A surface that mixes acidic side chains, exposed hydrophobic groups and bare backbone asks a binder to do several kinds of chemistry at once, since each polar group it covers needs a partner to replace water. Here that surface belongs to an acyl carrier protein from Cytophagales, and the binder is an antibody Fv, numbered sequentially along each chain. All structures and binding changes are computed predictions, not observations.

Target: MDTKSRVTDILASFGINASQLSGDAHFTRDLGLDSLDTVDLIMQLEQTFGIRIPDEDYPKLTTFQGVLDYLAQEHHAEVAA

Starting design: VH: QVQLQESGPGLVKPSETLSLTCTVSGFSVSYARWHWVRQAPGKGLEWLGVIASDGSTAYNTPFTSRLTISVDTSKNQFSLKLSSVTAADTAVYYCARSKGRAIVHWGQGTLVTVSS VL: EIVLTQSPDFQSVTPKEKVTITCRASQSVRQFLHWYQQKPDQSPKLLIKHASFLESGIPSRFSGSGSGTDFTLTINSLEAEDAATYYCQQSDSSPWTFGQGTKLEIK

A model of the two together, with the target as the first chain:
Amino acid sequence: MDTKSRVTDILASFGINASQLSGDAHFTRDLGLDSLDTVDLIMQLEQTFGIRIPDEDYPKLTTFQGVLDYLAQEHHAEVAA
Amino acid sequence: QVQLQESGPGLVKPSETLSLTCTVSGFSVSYARWHWVRQAPGKGLEWLGVIASDGSTAYNTPFTSRLTISVDTSKNQFSLKLSSVTAADTAVYYCARSKGRAIVHWGQGTLVTVSS
Amino acid sequence: EIVLTQSPDFQSVTPKEKVTITCRASQSVRQFLHWYQQKPDQSPKLLIKHASFLESGIPSRFSGSGSGTDFTLTINSLEAEDAATYYCQQSDSSPWTFGQGTKLEIK
């Protein structure tokens, strides 16, 4: 399953359909996620992709495309053991 | 598979603190949001609150002054403390896991009776 | 606080019939409406998430529809094991709230 499909599945857990996803759709302003959802989304990304996302990178993860770009950047810092 | 198990005293005296623990197995407590929901005998379900993995919480309005939800990552548990209880707090208490905005796993529930 | 009102409160039904349960929200909850089944002395079990998505492992006779304020749970050929209380629940805004429940019994 490719990265885009895996991210789309995660967003479906928040009730977001693939039809609602444009690349610049903002998770909180446009798609209705709150701050607790945002924490949950980041944790699901870490678990799904086996990565650690430092707090300083959270601002890069506010849109669907931002998440895809972030994951494409070979974030190898720490594969979960 | 993910399993949730509530534990704690089944009888609590009025004005004291109700304290429950949910032990999580098959999943790390750090990777989900964790809820407490209760059900008074013969009544419907009442959401009490949630804790996210960063420790942030949201509580149902009547409980904001009395309820504390916390996480113990070393034991893979989360807990509930409800202070100043009355007979109205008698209920089955469920711990639960959400995935996104839906509750996907429930504990078996534990009855807590508030009585002298 | 968003109030969810279910209808009916109680229904006695014959096996193999179609059952419809409704949930009306006091304000829009968009698609953030979920349905749970609770059998006597058991924990609730998720059936339908986000108005219309069937949870993995749930029989296809269950379906959900609606958005905004009006939602429906449908059981398309009732089986005896479906005797239970059904709850709708919204997670559009805090606090999360449940409907009052609909009890189904088998005739």

At the outset, heavy Arg33 forms salt bridges with target Asp37 and Asp40, heavy Arg101 also pairs with Asp37, and heavy Tyr31 rests against target Met43 and Gln47. The light chain meets target Ser13 through Gly15.

With leucine in place of heavy Arg101, the first mutant likely ranks below the starting design. Besides its salt bridge, the arginine hydrogen-bonds to the backbone of target Gly32 and, through its own backbone, to that of target Ser13. The mutant cannot be placed reliably, but leucine's lack of charge is a plausible cause.

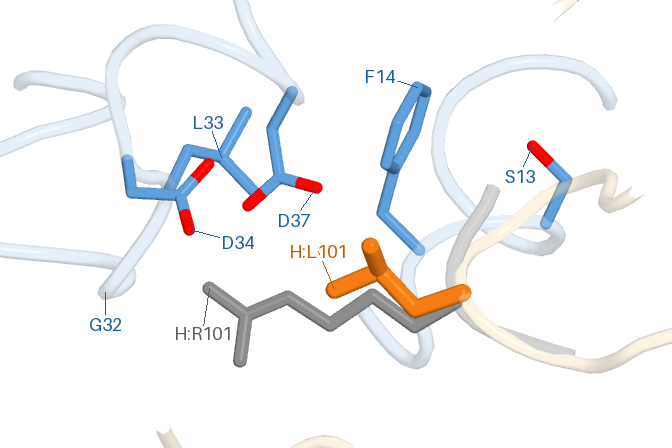
Leucine (orange) in place of heavy Arg101 (gray), overlaid on the earlier pose with target Ser13, Gly32 and Asp37 (blue). Only one of the repeated predictions is pictured each time, with dashes for its possible hydrogen bonds; the text counts only contacts that most of the models share.

The mutant with valine in place of heavy Ala52 is predicted to bind more favorably than the starting design. Alanine only grazes target Leu36 and Val39, whereas valine nestles against both and reaches Met43. Its two extra methyl groups probably cover this hydrophobic patch better. Although heavy Lys99 loses its packing against target Gln44, the swap is kept.

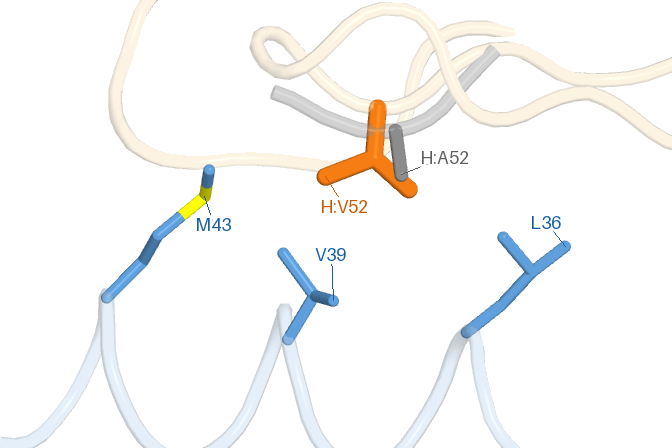
Valine in place of heavy Ala52, with target Leu36, Val39 and Met43.

Alanine in place of heavy Arg101 is a large predicted regression from the best design so far. No dependable structure emerges, but a methyl group cannot reproduce arginine's salt bridge to target Asp37 or its reach toward Gly32. Arginine stays.

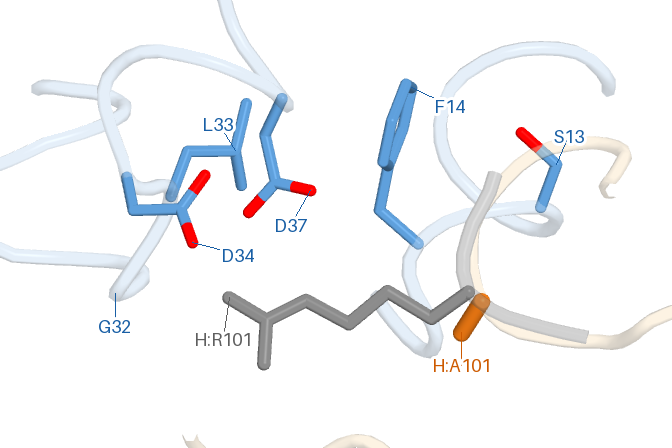
Alanine in place of heavy Arg101, overlaid on the earlier pose with target Ser13, Gly32 and Asp37.

The mutant with aspartate in place of heavy Lys99 is expected to associate far more readily than the best design so far. Lysine merely brushes target Ser13 and Gln44, while aspartate hydrogen-bonds to Gln44, whose amide can donate to a carboxylate. Nearby, heavy Arg101 gains a salt bridge to target Asp34, and heavy Gly100 loses its backbone hydrogen bond to target Asp40. Adding negative charge against an acidic target seems unpromising, but local fit may matter more here than net charge. Aspartate is carried forward.

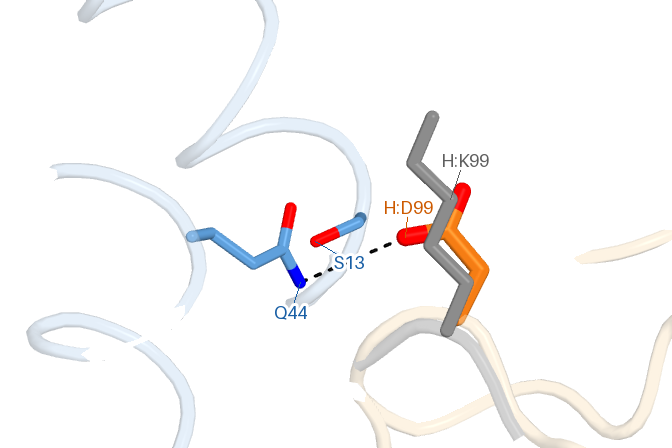
Aspartate in place of heavy Lys99, with target Ser13 and Gln44.

Phenylalanine in place of heavy Gly100 brings a large loss in predicted affinity. Glycine lies just within reach of target Ser13, Phe14, Asp40 and Gln44. The mutant's position is uncertain, but there may be no room for a ring, or the loop may need backbone angles that glycine adopts most easily.

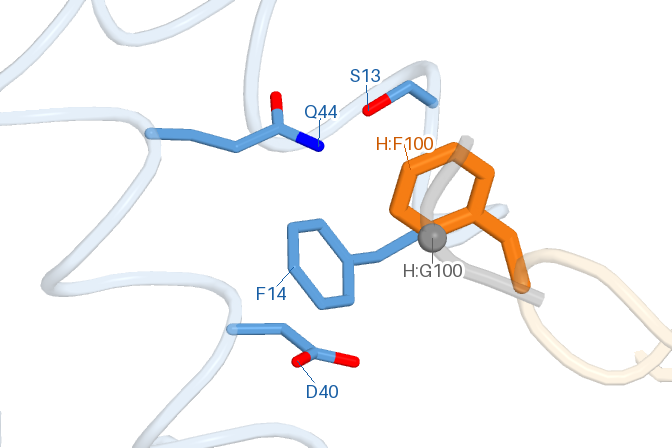
Phenylalanine in place of heavy Gly100, with target Ser13, Phe14, Asp40 and Gln44.

With alanine in place of heavy Arg101 again, now alongside heavy Asp99, the binder likely ranks far below the best design so far. This time the swap removes salt bridges to both target Asp34 and Asp37, and no reliable complex is found. The improved loop apparently still depends on its arginine.

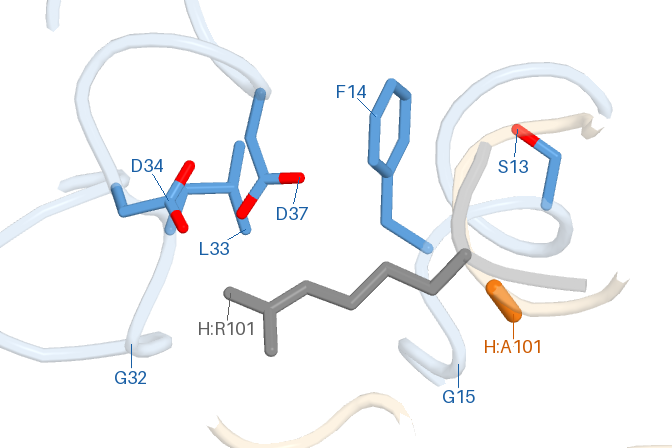
Alanine in place of heavy Arg101, overlaid on the earlier pose with target Ser13, Gly32, Asp34 and Asp37.

In simulations, the mutant with glutamate in place of heavy Gly100 is predicted to bind far less favorably than the best design so far. Its contacts cannot be assigned with confidence. Repulsion from target Asp40, which the glycine skirts, could contribute, but uncharged phenylalanine also fares badly, suggesting a problem of space or loop shape.

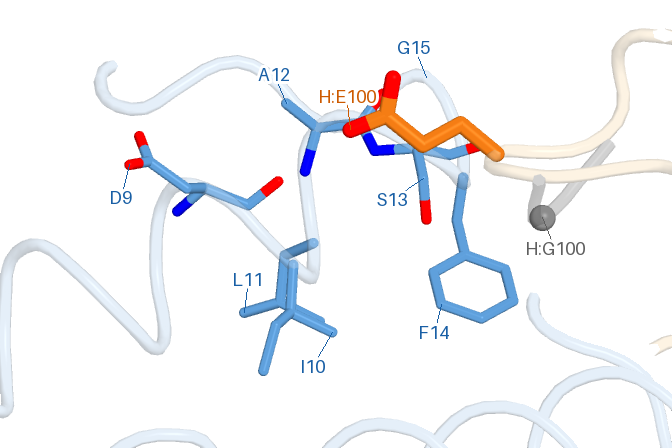
Glutamate in place of heavy Gly100, overlaid on the earlier pose with target Asp9 through Gly15.

Asparagine in place of light Phe32 is a predicted improvement on the best design so far. The ring leans on target Phe14, whereas asparagine only skims Phe14 and Gly15. Light Arg30 gains a hydrogen bond to the backbone of target Leu31, while light Gln31 loses one to target Gly15 and heavy Arg101 loses its bridge to target Asp34. These contacts do not readily explain the gain, though a smaller residue may let the loop settle differently. The swap is kept.

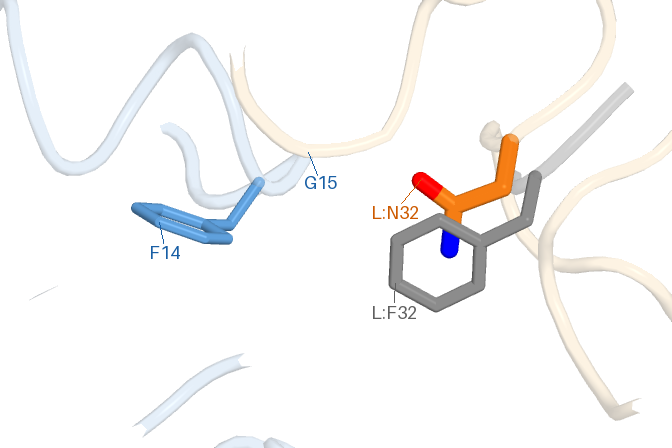
Asparagine in place of light Phe32, with target Phe14 and Gly15.

The mutant with methionine in place of heavy Ser30 is expected to associate about as readily as the best design so far. Both residues make only glancing contact with target Met43, so the longer side chain seems to bury little extra surface. Serine remains.

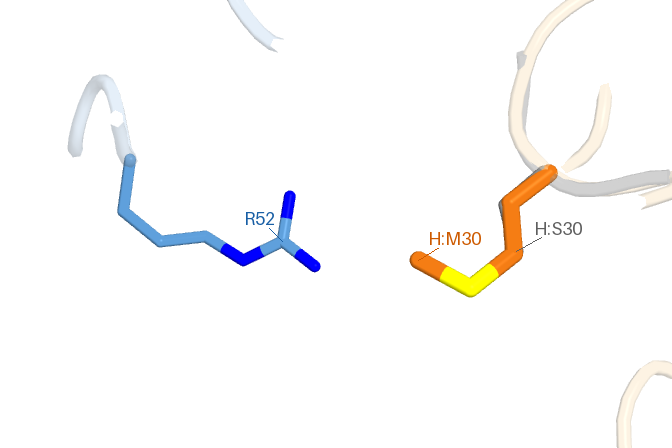
Methionine in place of heavy Ser30, with target Arg52.

Arginine in place of heavy Val50 gives a steep drop in predicted affinity. Valine sits at the fringe of target Leu36, and the mutant has no trustworthy placement. A long, charged side chain may suit that hydrophobic neighbor poorly, or may disturb the antibody's own packing.

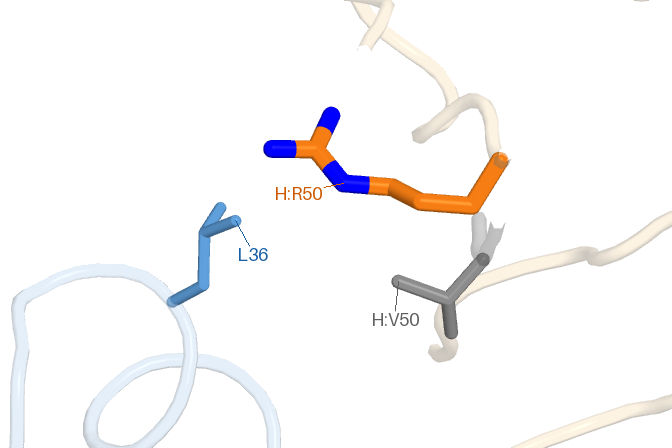
Arginine in place of heavy Val50, with target Leu36.

With isoleucine in place of light Asn32, the binder likely ranks alongside the best design so far. Isoleucine presses against target Gly15, which asparagine hardly meets. That a polar and a nonpolar residue do equally well suggests the earlier gain comes from shedding the bulky ring. Asparagine is retained.

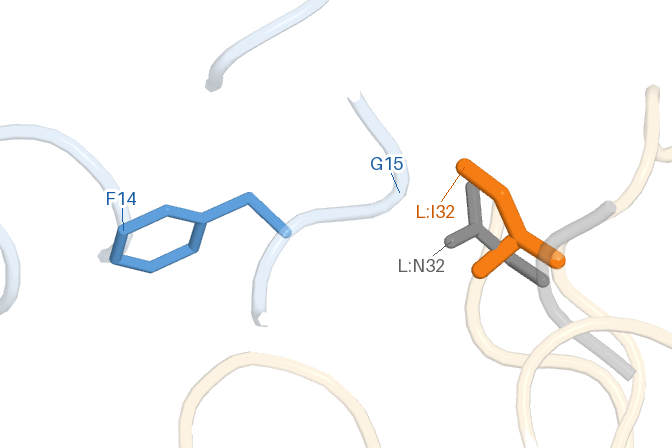
Isoleucine in place of light Asn32, with target Phe14 and Gly15.

The mutant with leucine in place of heavy Gly100 is computed to bind much less favorably than the best design so far. Again the complex is too uncertain to read. Aromatic, acidic and aliphatic replacements all do badly, so glycine, despite its faint contacts, probably matters for its size or flexibility.

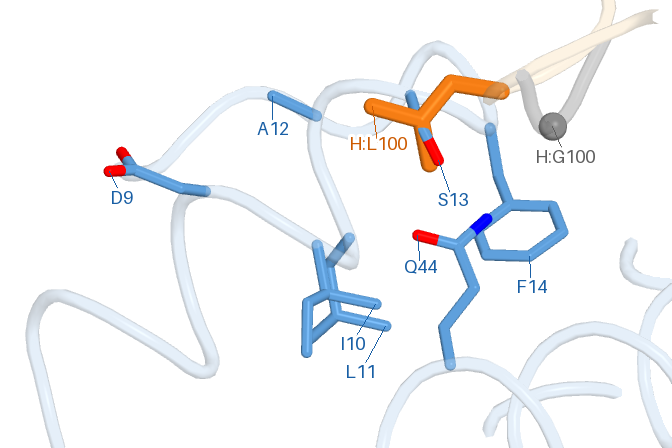
Leucine in place of heavy Gly100, overlaid on the earlier pose with target Ser13, Phe14 and Gln44.

Lysine in place of light Arg30 makes essentially no predicted difference from the best design so far. It keeps the positive charge but loses the hydrogen bond to the backbone of target Leu31 and finds no lasting partner. That bond appears to be worth little, and the swap is not adopted.

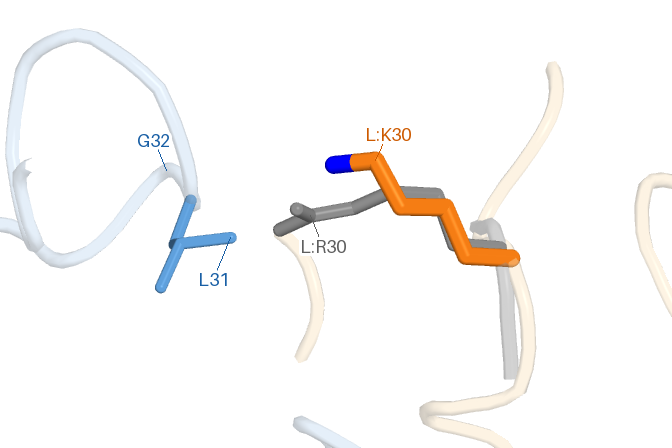
Lysine in place of light Arg30, with target Leu31 and Gly32.

The mutant with asparagine in place of light Arg30 is expected to associate about as readily as the best design so far. Now both the charge and the bond to target Leu31 are gone, with no stable contact replacing them. Water may satisfy that backbone just as well. Arginine stays.

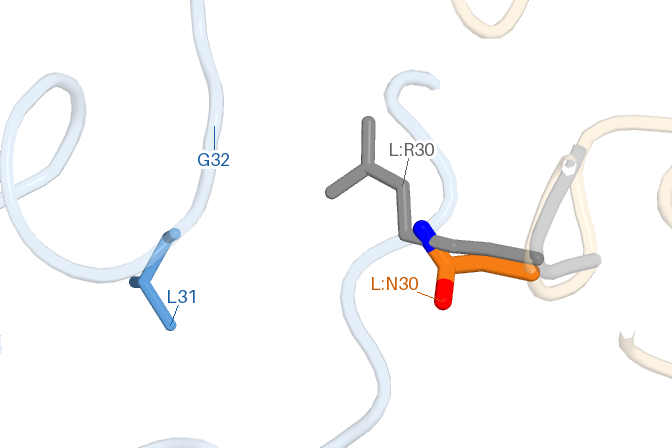
Asparagine in place of light Arg30, with target Leu31 and Gly32.

Tryptophan in place of heavy Ser53 lowers predicted affinity relative to the best design so far. Serine scarcely reaches target Met43. Tryptophan lies against it, but heavy Val52 loses its own contact with that methionine, so the ring may be displacing a better-fitting neighbor.

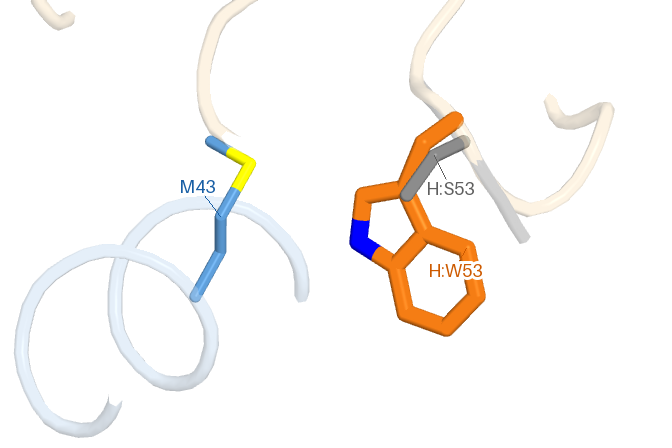
Tryptophan in place of heavy Ser53, with target Met43.

The best design overall carries valine in place of heavy Ala52, aspartate in place of heavy Lys99 and asparagine in place of light Phe32. It is predicted to bind far better than the start, with a confidently modelled interface.

Final design: VH: QVQLQESGPGLVKPSETLSLTCTVSGFSVSYARWHWVRQAPGKGLEWLGVIVSDGSTAYNTPFTSRLTISVDTSKNQFSLKLSSVTAADTAVYYCARSDGRAIVHWGQGTLVTVSS VL: EIVLTQSPDFQSVTPKEKVTITCRASQSVRQNLHWYQQKPDQSPKLLIKHASFLESGIPSRFSGSGSGTDFTLTINSLEAEDAATYYCQQSDSSPWTFGQGTKLEIK

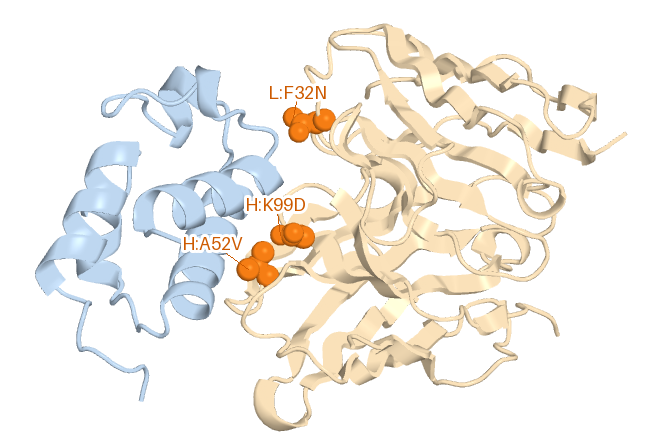
The final complex, with the target pale blue, the binder pale orange and the swapped side chains as orange spheres.

Against this target, the predictions favor arginine at heavy 101, facing target Asp37 and nearby backbone, and a compact hydrophobic residue at heavy 52, against target Leu36, Val39 and Met43. They prefer aspartate to lysine at heavy 99, although its bond to target Gln44 is not among the final contacts, and something smaller than phenylalanine at light 32.

Other residues carry the interface but go untested. Heavy Arg33 pairs with target Asp37 and Asp40, heavy Tyr31 covers target Met43 and Gln47, and heavy Asp54 meets target Val39. Light Gln31 and His50 hydrogen-bond to target Asn17 and the Ser13 backbone, respectively.

Position 30 of either chain tolerates the swaps tried. The predictions argue against replacing heavy Gly100, trading heavy Arg101 for a nonpolar residue, putting arginine at heavy 50, or adding a large ring at heavy 53.